# A nanobody against a Rhododendron leucine-rich repeat protein

Target, a Rhododendron protein with a plant-type leucine-rich repeat N-terminal domain: MPKLPSPFPPAFLYFLLTLMPFLVIPQSPTDQTRTTLLTIKQQWGNPSQLSSWNNSSRPCSWPEITCTNGVVTGLNLTNYNIIEPIPPSICDLKNLTMLDLSFNDIPGNFPKILYNCSNLQYLDLSQNYFVGPIPSDINRLSSSLWYIASAPTTSPAKSLGR

Starting nanobody: QVQLQESGGGVVGPGGSLRLACAFSGRTEGIKVAAWFRQTPGEERDFVAAISLKKGRTSYGDFVEGRFTITRDNAKNTVNLQMNFLKPEDTADYYCAAMDSQTEFNSDIYWGQGTQVTVSS

Structure prediction before any mutation:
């Protein structure tokens, strides 16, 4: 690309003019991802530990977020004192391959909403307060999954189906 | 260790209210979360509500739909479940749980004996 002494080469100016109509197109994938993550934060009660998640910064700059080629692929929330259920919108992160929620206070049954996270490769739910048996349809978790850790049942597992 | 005793179960008509209580005794230090679960015969225990004992944050199962409120009373070492607008589908045994965090890698859950709630149709 030739460099000209003027502030803007003619090709750059033409490029700007041809892109103006497309600025009406919906927000970038980064903006959509930020909105999804802020919705997740809201569904978790807007914990102060997630104060880095805001409208003025990029998700890939957030300490809990791992990105691959600018796309959110990992979410690490180990030891964040989460007590709220896992929000269904977590699987709206379509490129999520790693989810680590270990060492939280999440109660309830196994979170079957994670069946919708179809690209998940790594899932750590250990050291939470999940109860009840491993679901009989657990094989519905992502076929790409190569690591799973879950809290063992701490009730005397009314032995699977009793 | 910690001992849990539920009370407040009973029979009520549709639309009625009940207040369940769970009293903690024995070794209560280290309990981080108290919860209520419910169970009907032949089904698994279903999550109802939870409260963090130090911070008071709450969590509810989807079927609660704003009808139940979990609260704590630190002075009495109790956790309560106020149940309003009860439906026949709320009929179940209700169990209190105390959720302990051990030093490194383990979490323990302790259960009460249950209290029956019956909502007559």
């Amino acid at each position: 690309m030739p460099k000209l002494p003027s502030p803007f080469p003619p090709a750059f100016l033409y490029f700007l003019l041809t892109l103006m109509p497309f600025l009406v197109i919906p927000q970038s994938p980064t903006d959509q991802t930020r909105t999804t993550l802020l919705t997740i934060k809201q569904q978790w009660g807007n914990p102060s530990q997630l104060s880095s998640w805001n409208n003025s910064s990029r998700p890939c700059s957030w300490p809990e977020i791992t990105c691959t080629n600018g796309v959110v692929t990992g979410l690490n929330l180990t030891n964040y004192n989460i007590i709220e259920p896992i929000p269904p919108s977590i699987c709206d992160l379509k490129n999520l391959t790693m989810l680590d929620l270990s060492f939280n206070d999440i109660p309830g049954n196994f979170p079957k909403i994670l069946y919708n996270c179809s690209n998940l490769q790594y899932l750590d739910l250990s050291q939470n307060y999940f109860v009840g048996p491993i679901p009989s349809d657990i094989n519905r978790l992502s076929s790409s999954l190569w690591y799973i850790a879950s809290a063992p049942t701490t009730s005397p597992a009314k032995s699977l189906g009793r | 260790q910690v001992q849990l005793q539920e009370s407040g179960g009973g029979v009520v008509g549709p639309g009625g209210s009940l207040r369940l209580a769970c009293a903690f005794s024995g070794r209560t230090e280290g309990i981080k979360v108290a919860a209520w679960f419910r169970q009907t015969p032949g089904e698994e225990r279903d999550f109802v509500a939870a409260i963090s004992l130090k911070k008071g944050r709450t969590s509810y199962g989807d079927f609660v739909e704003g009808r139940f409120t979990i609260t704590r009373d630190n002075a009495k070492n109790t956790v309560n479940l106020q149940m309003n607008f009860l439906k026949p589908e709320d009929t179940a045994d209700y169990y209190c749980a105390a959720m302990d965090s051990q030093t490194e890698f383990n979490s323990d859950i302790y259960w009460g004996q249950g209290t029956q709630v019956t909502v007559s149709s």

The site lies on target loops. Binder CDR2 meets target N81, I83, E84 and P107, CDR1 reaches I83, D105 and Y129, and CDR3 runs past Q127 and Y129. The binder's framework covers target P107 to N109, V131 and P133. Numbering is sequential along each chain, not by an antibody scheme, and mutations always refer to the binder.

Every structure and every effect on binding here is a computer prediction, not a measurement. Each candidate is built on the current lead, initially the starting nanobody.

## The loops facing target Y129 and I83

The first candidate, M99R, is predicted to hurt binding badly. In CDR3, methionine 99 rests against target Y129, whereas with arginine no reliable complex emerges. A charged side chain is probably hard to accommodate against this aromatic ring. The lead is unchanged.

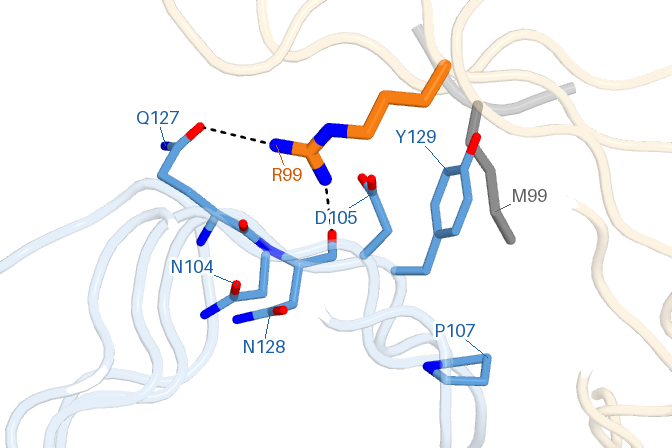
Close-up of M99R near target D105 and Y129, with the old side chain gray, the new one orange and target residues blue. In every panel, a dashed line is a polar contact in that particular model; the text follows the consensus of the predictions, so the two can differ.

The I51T/R57G candidate, with both mutations in CDR2, is a weaker binder by the model's reckoning. Binder R57 hydrogen-bonds to the target N81 backbone, lies against I83 and forms a salt bridge with E84. Glycine keeps only glancing contacts, and the binder docks differently. Since binder I51 only grazes the target, the missing arginine is the likelier cause. Neither mutation is kept.

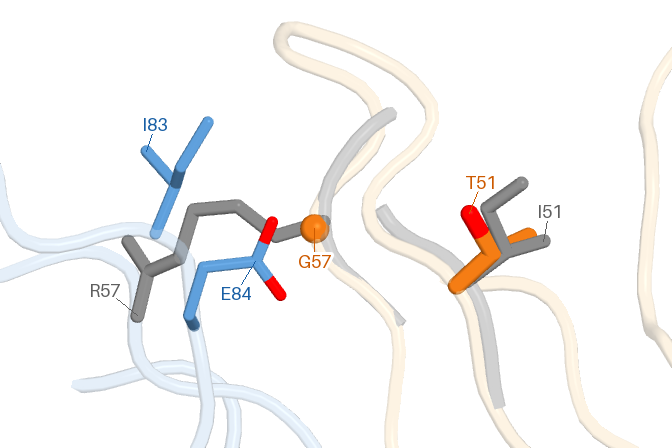
R57G and I51T beside target I83 and E84, with the old binder laid onto the new pose.

K32R with M99F yields a binder expected to grip about as firmly as the current lead. In CDR1, R32 preserves lysine's salt bridge with target D105. Binder F99 still meets target Y129 and also reaches V131, while binder F105 loses its backbone hydrogen bond to target Q127. Position 99 apparently tolerates another large nonpolar residue. The lead stays.

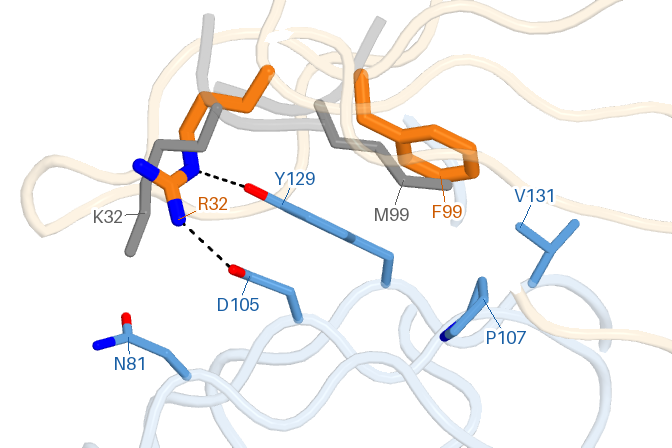
K32R and M99F with target D105, Y129 and V131.

## CDR3 along target Q127 to G132

The N106G/I109V candidate is predicted to bind better than the current lead. The pose shifts: binder position 106 gives up a backbone hydrogen bond to target Q127 and just brushes G132, while position 109 moves from target Y129 to V131. Binder Q102 now leans on target Q127, K32 on Y129 and S59 on P107, though V33 leaves I83 and D105. The smaller residues may let CDR3 settle differently, but their contributions cannot be separated. This becomes the current lead.

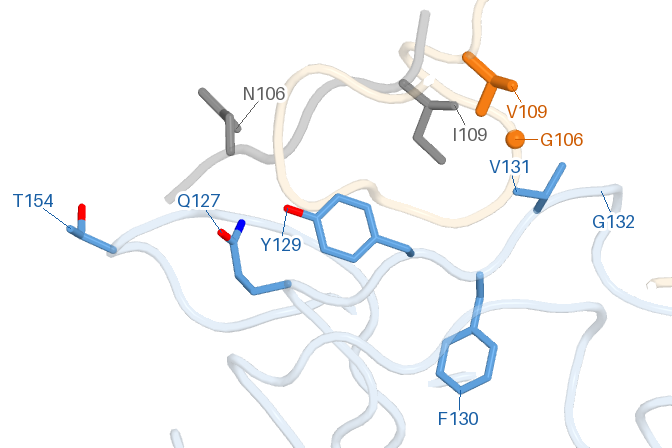
I109V and N106G with target Q127, Y129, V131 and G132.

The Q102K candidate, modelled with the target, appears to be a stronger binder. Glutamine in this CDR3 position hydrogen-bonds to the backbones of target N104 and Q127 and lies along Q127, N128 and Y129. Lysine retains the packing and the N104 bond, and trades the Q127 bond for a salt bridge with target D105. A long chain ending in a positive charge seems well matched to this acid-edged surface. Q102K is carried forward.

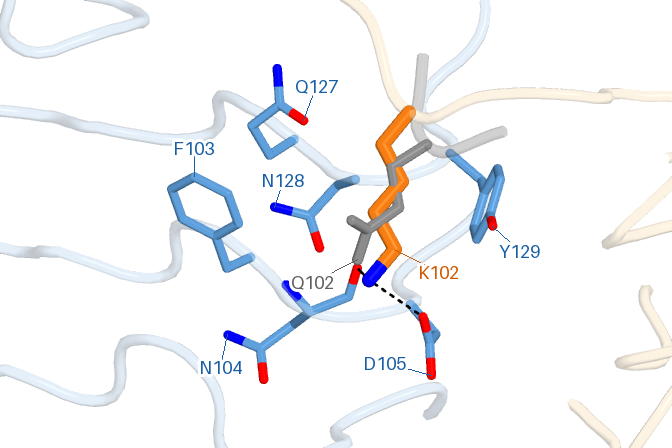
Q102K among target N104, D105, Q127, N128 and Y129.

## CDR2 and the surface around target I83 and P107

K55T with T58I seems to hurt predicted binding. Both CDR2 positions are peripheral: binder 55 loses a faint contact with target N81, and 58 only skims the I83 loop either way. Some contacts form elsewhere, but binder R57 comes off target I83, S59 off P107, and K102 loses its N104 hydrogen bond. The cost may therefore be indirect. Both mutations are dropped.

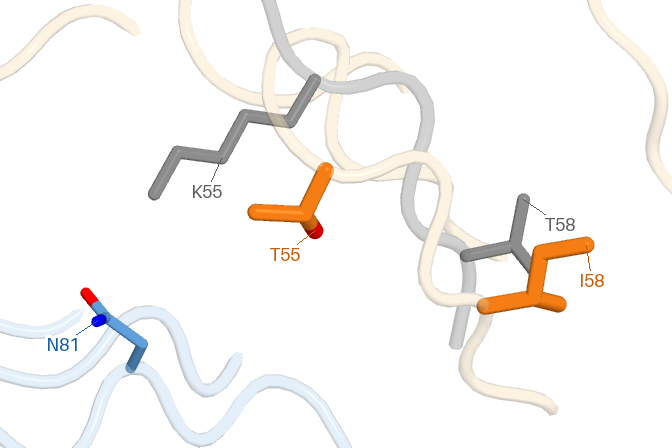
T58I and K55T, with target N81.

In the model, the K32I/A50M candidate binds about as well as the current lead. Binder I32 sits against target Y129 as lysine does. In CDR2, M50 extends alanine's contact with target P107 to I83 and Y129. However, binder S59 leaves P107, F47 loses a backbone hydrogen bond to target N109, and R57 switches from target E84 to D105. Gains and losses may cancel, and the lead stays.

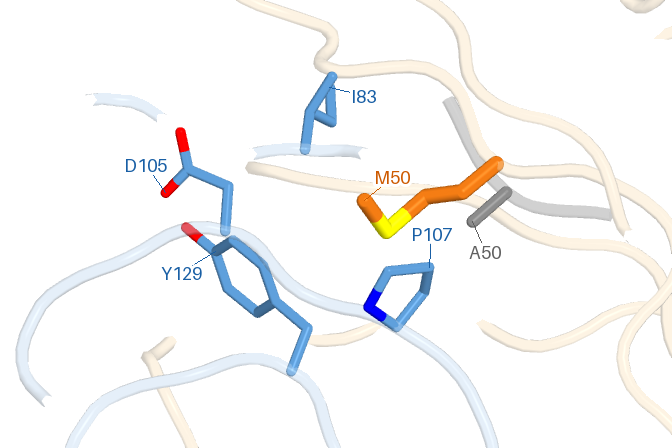
A50M against target I83, P107 and Y129.

S59R with M99S gives a binder predicted to hold the target far less firmly. In the lead, binder S59 hydrogen-bonds to the target I83 backbone and nestles against I83 and P107, while M99 meets Y129. The candidate has no dependable pose, so either mutation could be responsible. It is set aside.

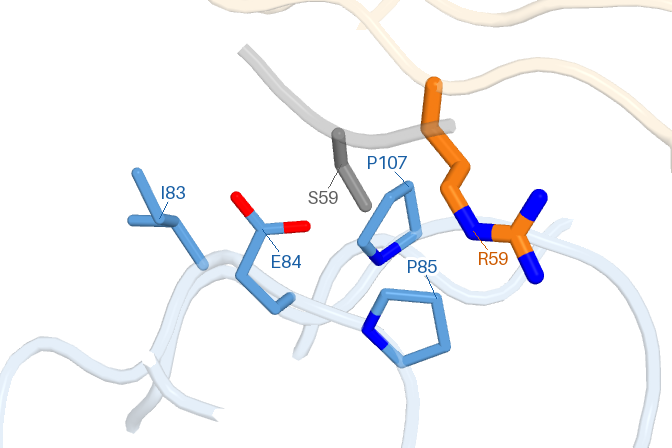
S59R with target I83, E84, P85 and P107.

Next to the current lead, S59R alone is computed to bind far worse. Arginine touches more of the target, adding P85 and a salt bridge with E84, but serine's hydrogen bond to the I83 backbone disappears. This spot seems to need a small side chain that can bond at close range, and extra contacts do not compensate. S59 stays.

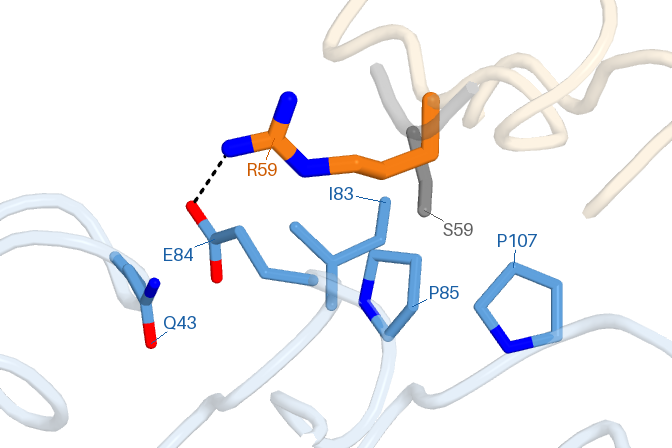
S59R alongside target I83, E84, P85 and P107.

## CDR3 and CDR1 around target Y129 and F130

The F105L/G106N candidate appears to be a weaker binder in the modelled complex. In the lead, binder F105 fits against a largely nonpolar patch of target F110, F130, G132 and I134. Neither L105 nor N106 holds a steady contact, and binder T103 loses its backbone hydrogen bond with target N128. Leucine may fill the patch poorly, or the loop may need glycine's flexibility. Neither mutation is kept.

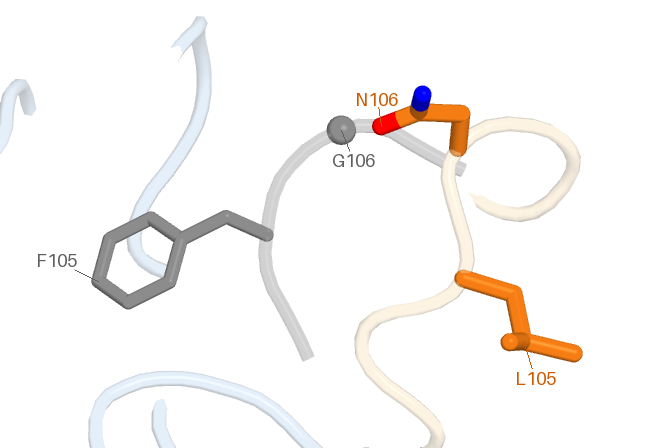
F105L and G106N, with the old binder laid onto the new pose and no target residue close enough to draw.

S59R with E104F is predicted to hurt binding severely. Binder E104, in CDR3, only grazes target S126 and S150 in the lead, and the candidate finds no convincing pose. Because S59R alone carries a large penalty, this says little about phenylalanine at 104. The lead is unchanged.

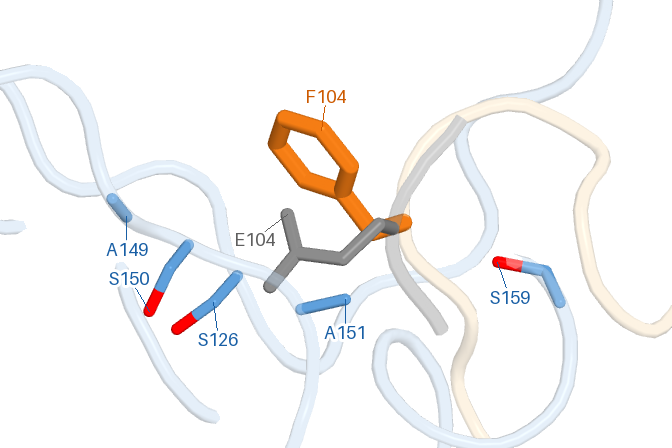
E104F near target S126, A149 and S150.

By the model's estimate, K32E binds about as well as the current lead. Glutamate keeps lysine's packing on target Y129 and adds a hydrogen bond to it. Even a charge reversal makes little difference, which suggests that binder position 32 is permissive in this pose. K32 stays.

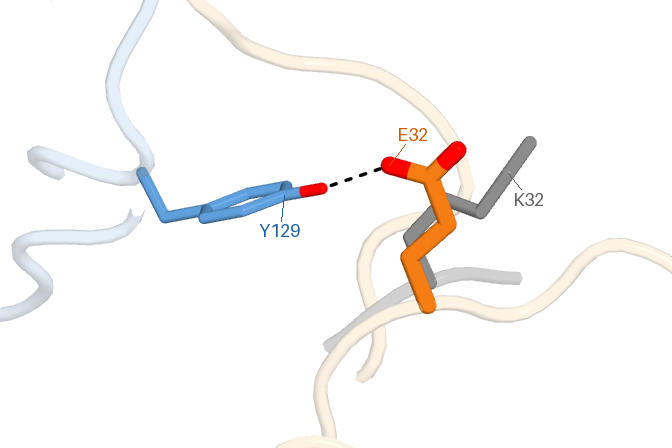
K32E beside target Y129.

K102L yields a binder with a far weaker predicted grip. Leucine can form neither lysine's salt bridge with target D105 nor its hydrogen bond to N104, and it makes no lasting contact. The pose shifts, binder T103 loses target N128, and binder F105 comes away from target F110 and F130. K102 thus seems to anchor much of CDR3, and it is retained.

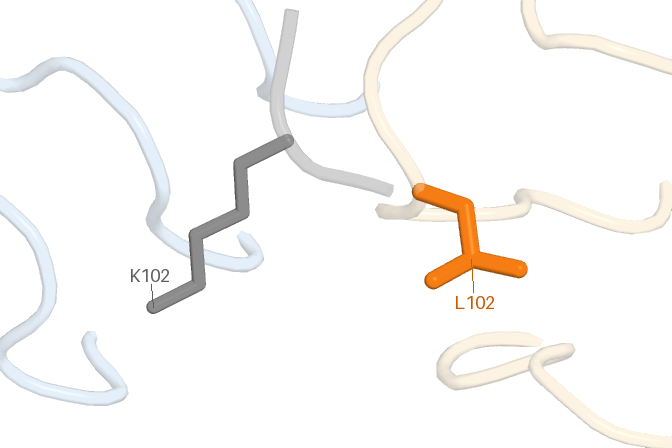
K102L, with the old binder laid onto the new pose and no target residue near enough to show.

## CDR1 and the rim near target D105

The V33M/E104G candidate is expected to bind better than the current lead. In CDR1, valine 33 meets only target Y129, while the longer methionine spans I83, D105 and Y129. Binder G104 lightly touches target N128, F130 and S150, and binder T103 loses its backbone bond with N128. Methionine's reach is a plausible source of the gain, though glycine may contribute. This becomes the current lead.

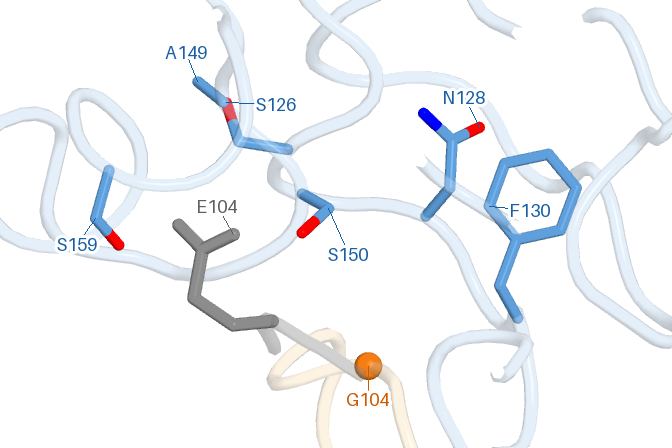
E104G near target S126, N128, F130 and S150.

Modelled on the target, the M33V/K55N candidate looks like a weaker binder. Binder position 33 shrinks back to touching Y129 alone, while position 55 has no stable target contact before or after. That points to the loss of methionine, although K55N is not tested separately. M33 and K55 stay.

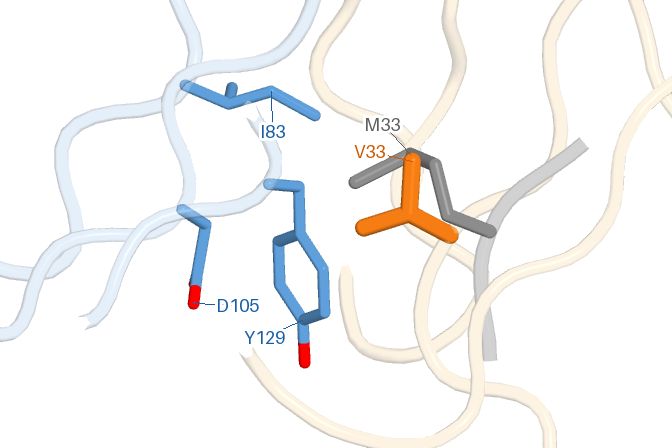
M33V with target I83, D105 and Y129.

K32R with K55E seems to make little difference to predicted binding. Binder R32 has only a slight contact with target Y129, where lysine rests against it. Binder E55 brings a negative charge near target D105, and binder R57 turns from target E84 to D105, perhaps offsetting the repulsion. The lead stays.

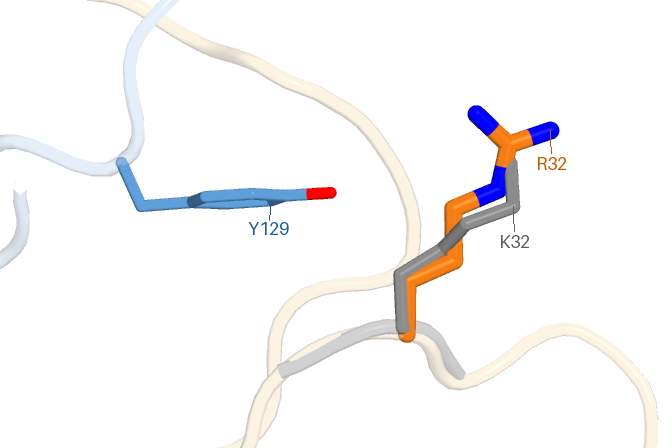
K32R beside target Y129.

## What this target wants

The best design overall carries V33M, Q102K, E104G, N106G and I109V. It has a confidently modelled interface and is predicted to bind far better than the starting nanobody.

Final sequence: QVQLQESGGGVVGPGGSLRLACAFSGRTEGIKMAAWFRQTPGEERDFVAAISLKKGRTSYGDFVEGRFTITRDNAKNTVNLQMNFLKPEDTADYYCAAMDSKTGFGSDVYWGQGTQVTVSS

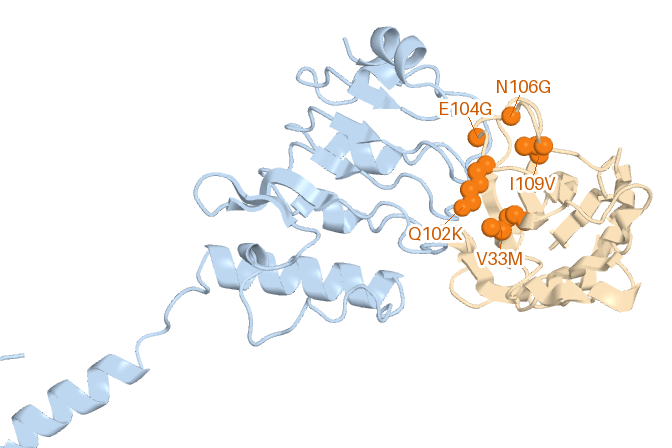
The whole final complex, with the target pale blue, the binder pale orange and side chains that differ from the start as orange spheres.

The predictions favor nonpolar cover around target Y129, with a large hydrophobic residue at binder 99 and methionine at 33 reaching across to target I83. They also favor phenylalanine at binder 105 against target F110, F130 and I134, in a CDR3 with small residues at 104, 106 and 109, although these are only tested in pairs. Framework F37, F47 and W111 cover target P107, G108 and V131, but are never varied.

The preferred polar contacts are specific. Lysine at binder 102 pairs with target D105 and bonds to the N104 backbone, serine at 59 bonds to the I83 backbone, and arginine at 57 reaches N81 and E84. Binder position 32 accepts varied chemistry. The predictions argue most strongly against arginine at binder 59 or 99 and leucine at 102, and an added salt bridge or broader packing does not by itself make a design better.